Engineer: The target is an MD-2-related lipid-recognition domain-containing protein from a viral metagenome, possibly just one domain of it: MLKVLLALMTTLFVSSKQLPVATNCDTASLFHIEDINVQYELPPANSTLTVGYTVPKQIEDGLATYKCTLNGIPVINEQAPLCQETTCPIEAAFHNDSNPFQTGLATGTLTCTMKWLATDSSVLRCIRIVETS

The starting design is an 81-residue minibinder: MIEKYKFRDADGDRFEFDKITSDGRTALVLFELDDDDDDDDDDERNRYLPGVKPLDDDEAGLSLEELGAKLAAEFKARLRQ

This is the structural model for those sequences.
């Protein structure tokens, strides 16, 4: 009984460890997400998020938002001009952006939603990253 | 409820510590502040996410100063791994 219980606890512990997962959180957004890739490194990770996306028309400016929850608690709610986060104007073309981000600094389930918004508040791009530690 | 505390640690590094309580749960957020902005606005704290954790039971009695110092030390210890 004790050996079976220890094996079950070991299995549960391993299954609770998760790498960061990045997804497209708005498939109706103006930019068409072609590829999302996370290259994960340990510890503390200087991981790389790479997003390939197609811009169908030139975008002059907008807003970038960055909202995170920890175990459902809103912990971050920030915004900045879009042109501080990327090169503007954003040309009508395919883009492949790679950005570092730190992982392994959260305890719990951290969910971060990063949106780019046009000046009319329509969604240009939505990326969600979930990290469980 | 959000309780905010800006401080310098013993090494002179600048931090902002937020203690966030919602629905009976408390999260602790530590931001490292950057000296390099061309103004003094809030953009400094948005550049980094150095540490985010739930409040542990043994931390419930600590002041903001004690929590901030503890988090800054833990953050720096994690970066050296």
């Amino acid at each position: 009984m004790l050996k079976v219980l220890l094996a079950l606890m070991t299995t549960l512990f391993v299954s609770s460890k998760q790498l960061p997962v990045a997804t497209n959180c708005d498939t109706a957004s103006l930019f068409h997400i072609e590829d999302i890739n996370v290259q994960y490194e340990l510890p503390p990770a200087n991981s790389t998020l790479t997003v390939g996306y197609t811009v169908p028309k030139q975008i002059e400016d907008g807003l970038a938002t960055y909202k995170c929850t920890l175990n459902g608690i809103p912990v971050i709610n920030e915004q900045a001009p879009l042109c501080q986060e990327t090169t503007c104007p954003i040309e009508a073309a395919f883009h492949n952006d790679s950005n570092p981000f730190q992982t392994g600094l959260a305890t719990g389930t951290l969910t971060c939603t990063m949106k780019w918004l046009a000046t009319d508040s329509s969604v240009l791009r939505c990326i969600r990253i979930v990290e469980t530690s | 409820m959000i309780e905010k505390y800006k401080f310098r640690d013993a090494d002179g590094d600048r931090f902002e510590f937020d203690k966030i309580t919602s629905d009976g749960r408390t999260a602790l957020v530590l931001f490292e502040l950057d000296d390099d902005d061309d103004d003094d606005d809030d953009d400094e704290r948005n550049r980094y996410l150095p540490g985010v954790k739930p409040l542990d039971d043994d931390e419930a009695g600590l002041s903001l100063e004690e929590l901030g110092a503890k988090l800054a030390a833990e953050f720096k210890a994690r970066l050296r791994q």

How does it sit?

Analyst: Binder Val52 pairs its strand backbone with target Leu105 and Thr107. The binder's sheet covers target Leu70, Ile73, Val75 and Ile76, while its helix brings Phe75 and Arg78 against target Leu105. All structures and outcomes here are computed, and none is confirmed by experiment.

Engineer: What about R78L? That helix arginine lies against target Leu105 and hydrogen-bonds to the backbone of target Gly104 and Leu105.

Analyst: It is predicted to be tolerated, with no clear gain, so the baseline stays. Leucine keeps the Leu105 contact without the hydrogen bonding, which suggests those bonds add little.

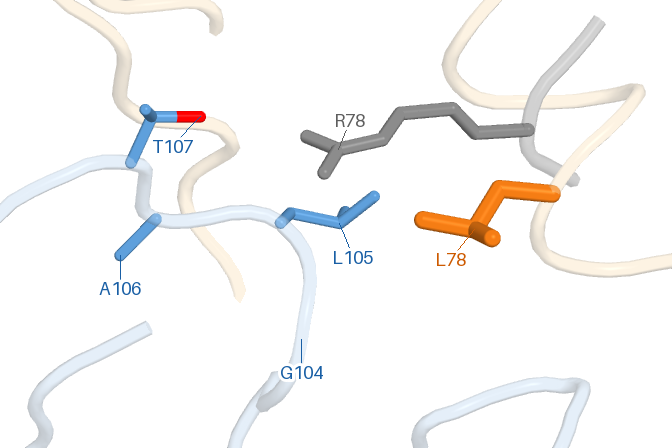
R78L beside target Gly104 to Thr107, with the old side chain gray, the new one orange and target residues blue. Only one of the repeated predictions is pictured each time, with dashes for its possible hydrogen bonds; the text goes by what most predictions agree on, which may be fewer bonds.

Engineer: And R25H, in the third strand, where arginine rests on target Ile73?

Analyst: Predicted affinity is lower. The variant has no reliable placement on the target, so contacts cannot tell us why.

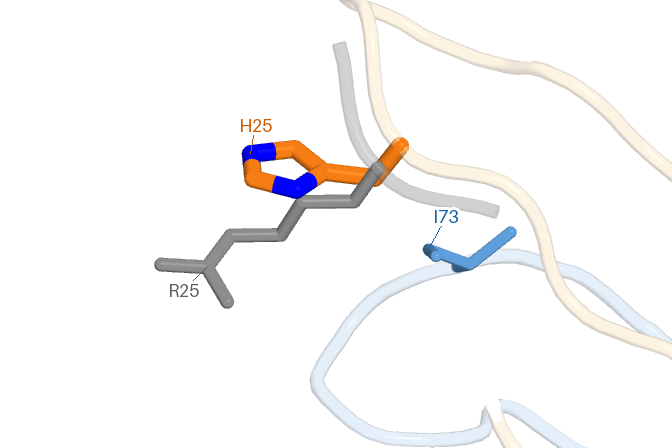
R25H near target Ile73.

Engineer: In the same strand, Phe31 touches target Ile76. What does F31W do?

Analyst: It is predicted to be advantageous and becomes the baseline. Tryptophan still meets Ile76, and its broader ring may cover that greasy side chain better.

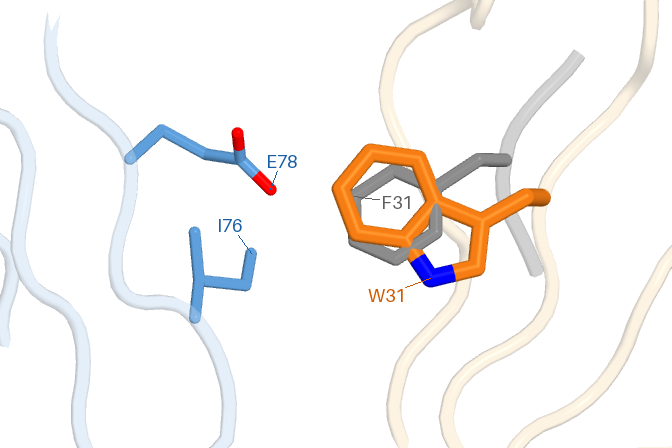
F31W with target Ile76 and Glu78.

Engineer: Ile20, in the second strand, sits on target Val75. How does I20Y compare?

Analyst: Its predicted affinity is lower. Yet tyrosine keeps Val75, hydrogen-bonds to its backbone and adds target Pro74, while binder Tyr48 and Pro54 gain contacts too. Those gains don't explain the loss, though the ring may be too bulky here.

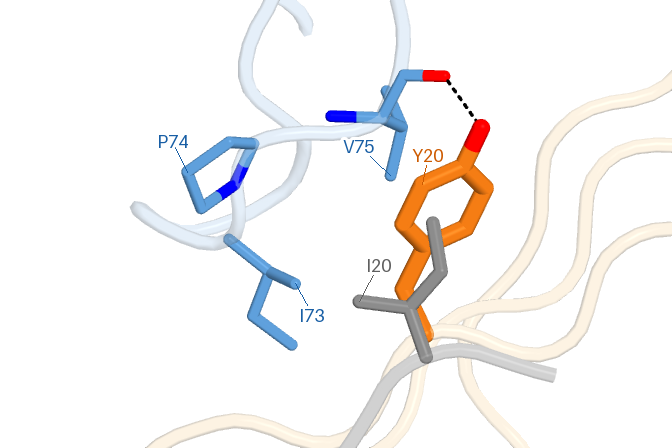
I20Y against target Ile73, Pro74 and Val75.

Engineer: In this baseline, Arg25 touches target Ile73 and hydrogen-bonds to the backbone of target Asn71. What about R25P?

Analyst: That is predicted to be severely damaging, and the binder's position becomes uncertain. Proline cannot donate that bond and, lacking a backbone NH, probably disrupts the strand.

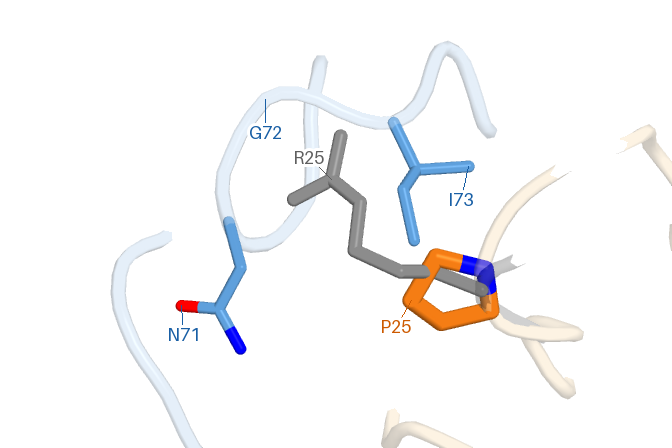
R25P beside target Asn71, Gly72 and Ile73.

Engineer: P50A changes a fourth-strand proline that leans on target Ile76. What happens?

Analyst: Predicted affinity is higher, and the change is carried forward. Alanine only grazes target Leu105, but binder Leu49 trades target Gln102 for Ile76. Removing proline may let the strand settle with leucine in more hydrophobic company.

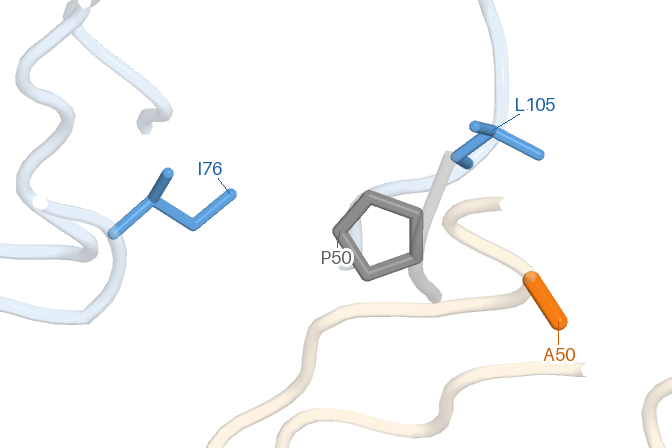
P50A with target Ile76 and Leu105.

Engineer: What of S22H/E44P? The second-strand serine just brushes target Ile73 and Pro74, and the loop glutamate has no lasting contact.

Analyst: The pair is predicted to be advantageous and joins the baseline. His22 rests on target Pro74, and binder Pro44 on target Glu78. A larger ring may fill space, and losing an acid near Glu78 may ease repulsion, but neither change can be credited separately.

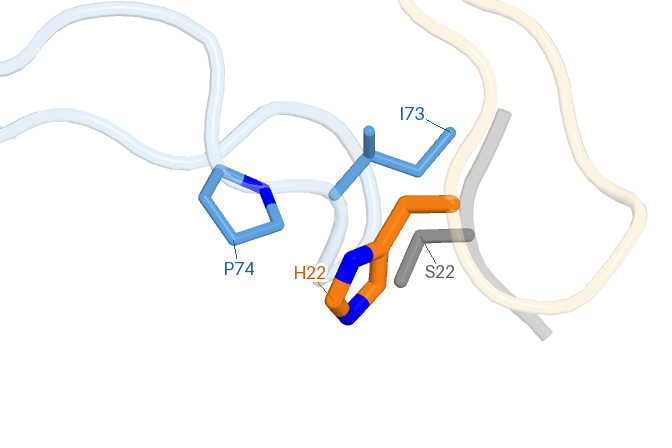
S22H beside target Ile73 and Pro74.

Engineer: Back at Ile20, still on target Val75, how does I20N fare?

Analyst: Predicted affinity is about the same, so isoleucine stays. Asparagine keeps Val75, and binder Ala27 picks up target Leu70. Taken with the tyrosine, this hints that size matters more here than greasiness.

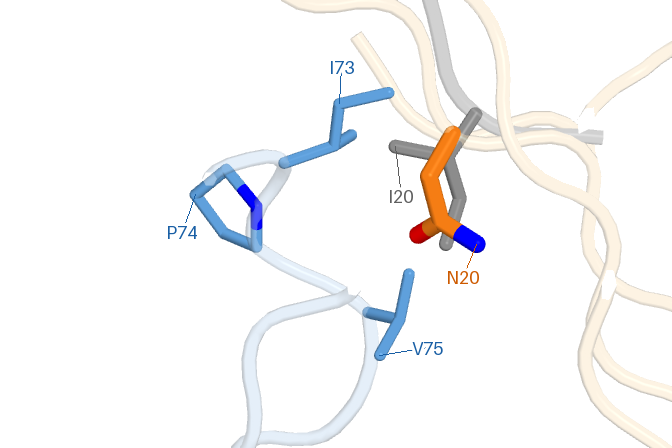
I20N with target Ile73, Pro74 and Val75.

Engineer: Arg78 now only skims target Gly104 and Leu105. What about R78M?

Analyst: It is predicted to be tolerated, leaving the baseline unchanged. Methionine reaches target Pro43 and Leu105 with no clear benefit. As with leucine, the positive charge seems dispensable.

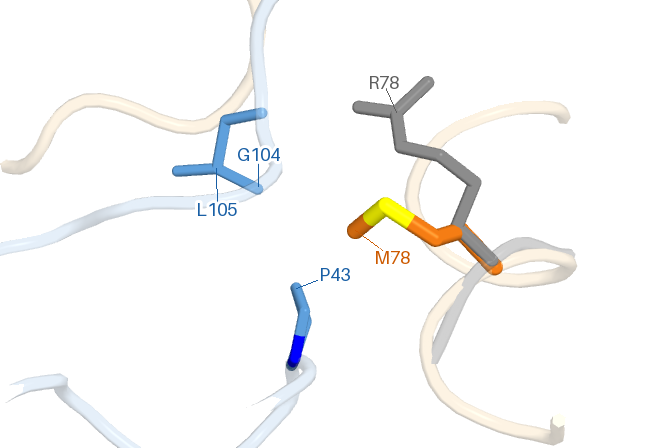
R78M near target Pro43, Gly104 and Leu105.

Engineer: L49S/V52S alters the fourth strand. Leu49 covers target Ile76 and Leu105, while Val52 touches target Leu70 and makes the backbone pairing. The result?

Analyst: Together they are predicted to be damaging. The pairing survives, but Ser52 and binder Pro54 both lose Leu70, and Ser49 scarcely reaches target Gln102 and Leu105. Small polar side chains probably leave this hydrophobic patch poorly covered, though either change could dominate.

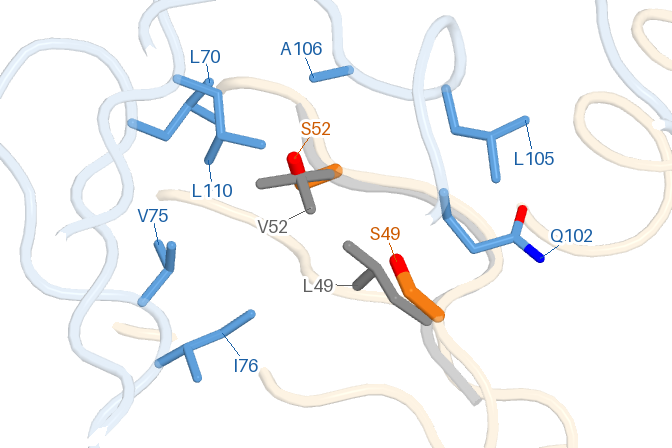
L49S/V52S among target Leu70, Val75, Ile76, Gln102, Leu105, Ala106 and Leu110.

Engineer: And Y48E/R78W? Tyr48, in the fourth strand, hardly meets target Gln102, and Arg78 still skims target Gly104 and Leu105.

Analyst: Predicted affinity is higher, making this the baseline. Glu48 has no persistent contact, whereas Trp78 spreads over target Pro43, Pro44, Gln102, Gly104 and Leu105 and hydrogen-bonds to the Gly104 backbone. Binder His22 gains target Ile73 and Gln81 gains target Pro43, while binder Leu79 leaves target Pro44. A wide ring plausibly suits these loops better than leucine or methionine, but neither change is isolated.

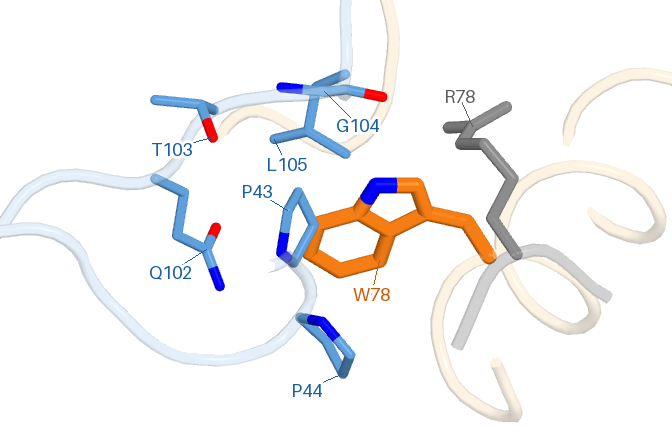
R78W with target Pro43, Pro44 and Gln102 to Leu105.

Engineer: What does R25H do on this baseline, where arginine holds target Ile73 and the Asn71 backbone?

Analyst: Again, predicted affinity is lower. Histidine keeps Ile73 but loses the Asn71 bond, perhaps for lack of reach. Binder Leu49 and Ala50 gain backbone hydrogen bonds, while Phe75 loses target Leu105, and Trp78 loses target Pro44 and its Gly104 bond. The binder seems to shift at the helix's expense.

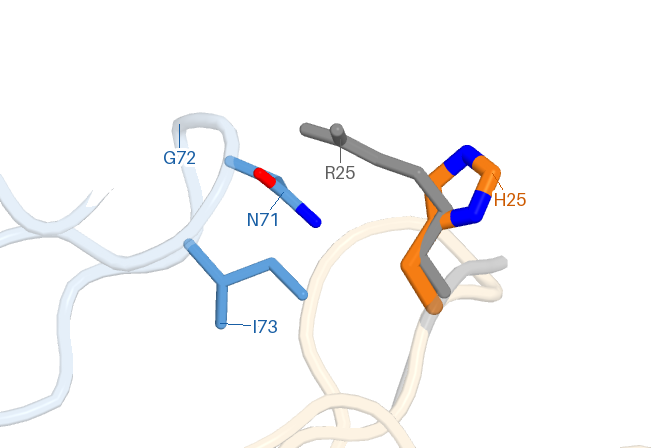
R25H beside target Asn71, Gly72 and Ile73.

Engineer: Pro54, in the fourth strand, lies against target Leu70 and Thr107. How about P54V?

Analyst: Predicted affinity is far lower. Valine keeps Leu70 but swaps Thr107 for target Asn71. Despite gains at binder Leu49 and Ala50, the Phe75 and Gln81 contacts and Trp78's hydrogen bond disappear. This proline's rigid ring may set how the whole binder seats.

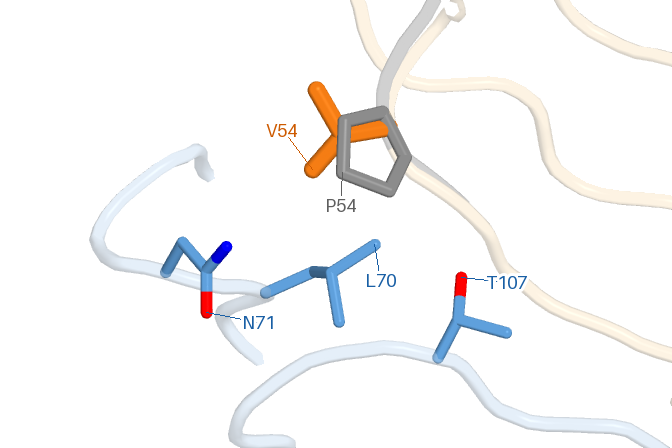
P54V with target Leu70, Asn71 and Thr107.

Engineer: R25V/R45M replaces the arginine on target Asn71 and Ile73, plus a loop arginine on target Gln84. What follows?

Analyst: That variant is predicted to be highly damaging. Val25 retains only Ile73, and Met45 just grazes target Ala80, Gln84 and Glu85. The binder's helix loosens much as with histidine. Losing Arg25's reach is a likely contributor, though Met45 may share the blame.

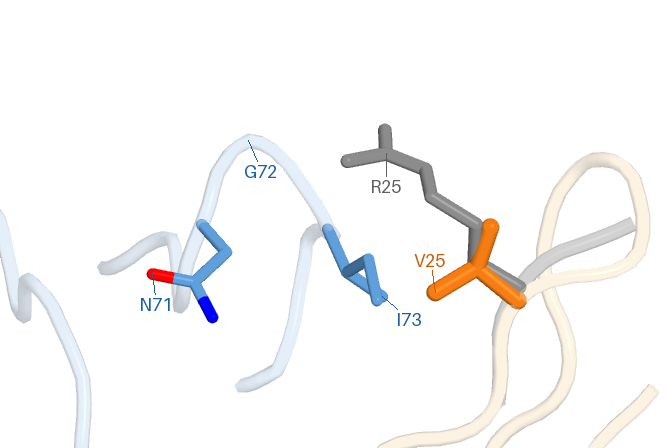
R25V near target Asn71, Gly72 and Ile73.

Engineer: And R25E/R45K, replacing the same arginines with the same contacts?

Analyst: Lower predicted affinity results. Lys45 keeps target Gln84 and Glu25 keeps target Ile73, but the Asn71 bond goes and the helix again sheds contacts. Glutamate cannot donate to a backbone carbonyl, which may matter, although the lysine's effect isn't separated.

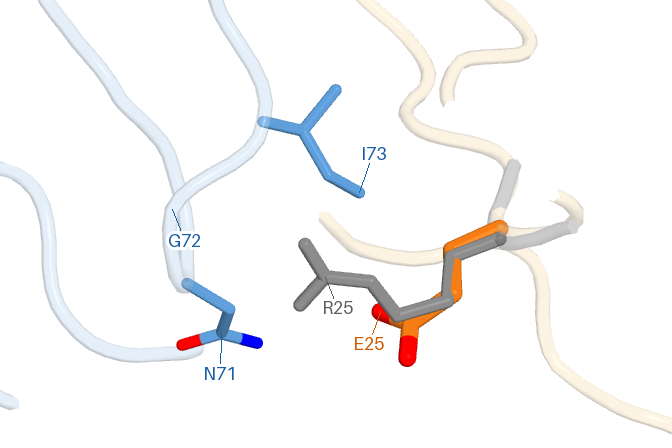
R25E near target Asn71, Gly72 and Ile73.

Engineer: Ala27, in the third strand, touches target Ile73. What does A27V bring?

Analyst: It is predicted to be damaging. Valine adds target Leu70 and Val75, and binder Leu49, Ala50 and Leu79 gain contacts, but Phe75 loses target Leu105 and Trp78 its hydrogen bond. Extra bulk may wedge the binder out of position.

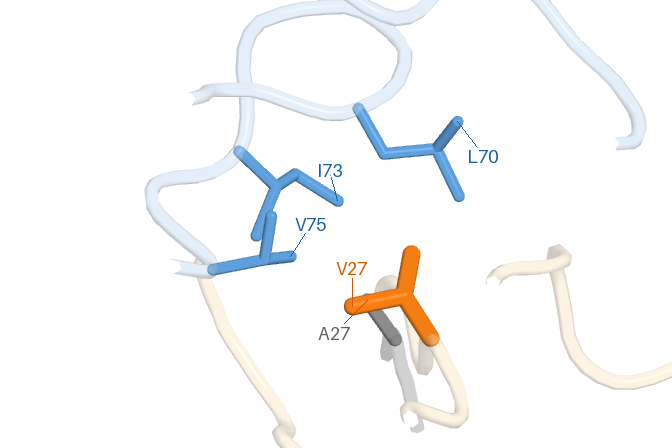
A27V against target Leu70, Ile73 and Val75.

Engineer: Gln81, the binder's terminal residue, rests on target Pro43. What about Q81M?

Analyst: Predicted affinity barely moves, so glutamine stays. Methionine makes the same contact, suggesting that polarity matters little here.

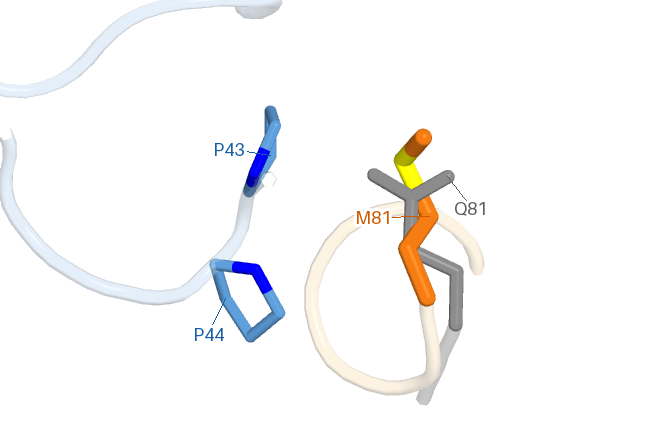
Q81M beside target Pro43 and Pro44.

Engineer: Which design is best overall?

Analyst: The one carrying S22H/F31W/E44P/Y48E/P50A/R78W, with a confidently modelled interface and far higher predicted affinity than the start: MIEKYKFRDADGDRFEFDKITHDGRTALVLWELDDDDDDDDDDPRNRELAGVKPLDDDEAGLSLEELGAKLAAEFKAWLRQ

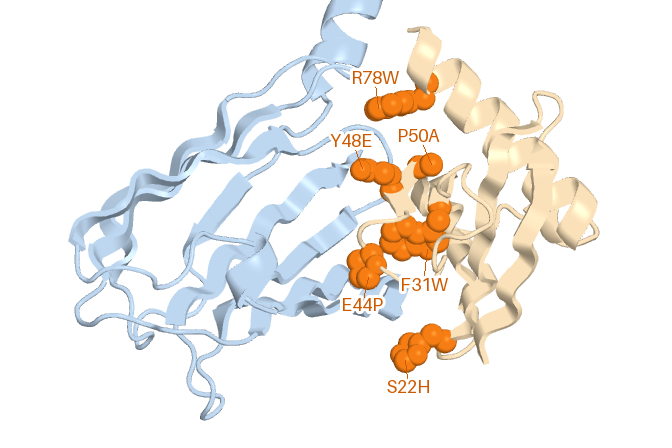
The final complex, target pale blue and binder pale orange, with side chains that differ from the start as orange spheres.

Engineer: So what does this target want from a binder?

Analyst: The predictions favor a strand paired with target Leu105 and Thr107, with hydrophobic binder Leu49 and Val52 covering the nearby nonpolar patch. They favor tryptophan at binder position 31 over target Ile76, and arginine at 25 reaching target Asn71 and Ile73. Trp78 across the target's loops, with Phe75 beside it, belongs to the best design, as do binder His22 and Pro44, though Trp78, His22 and Pro44 each arrive in paired changes. Binder Arg47 also forms a salt bridge with target Glu78, which no variant tests.

Within the binder, proline is favored at 54, but alanine does better at 50. The predictions argue against a large ring at 20, added bulk at 27, serines at both 49 and 52, and replacing Arg25. Extra local contacts are no guarantee of higher predicted affinity, especially when the helix loses its hold on target Gly104 and Leu105.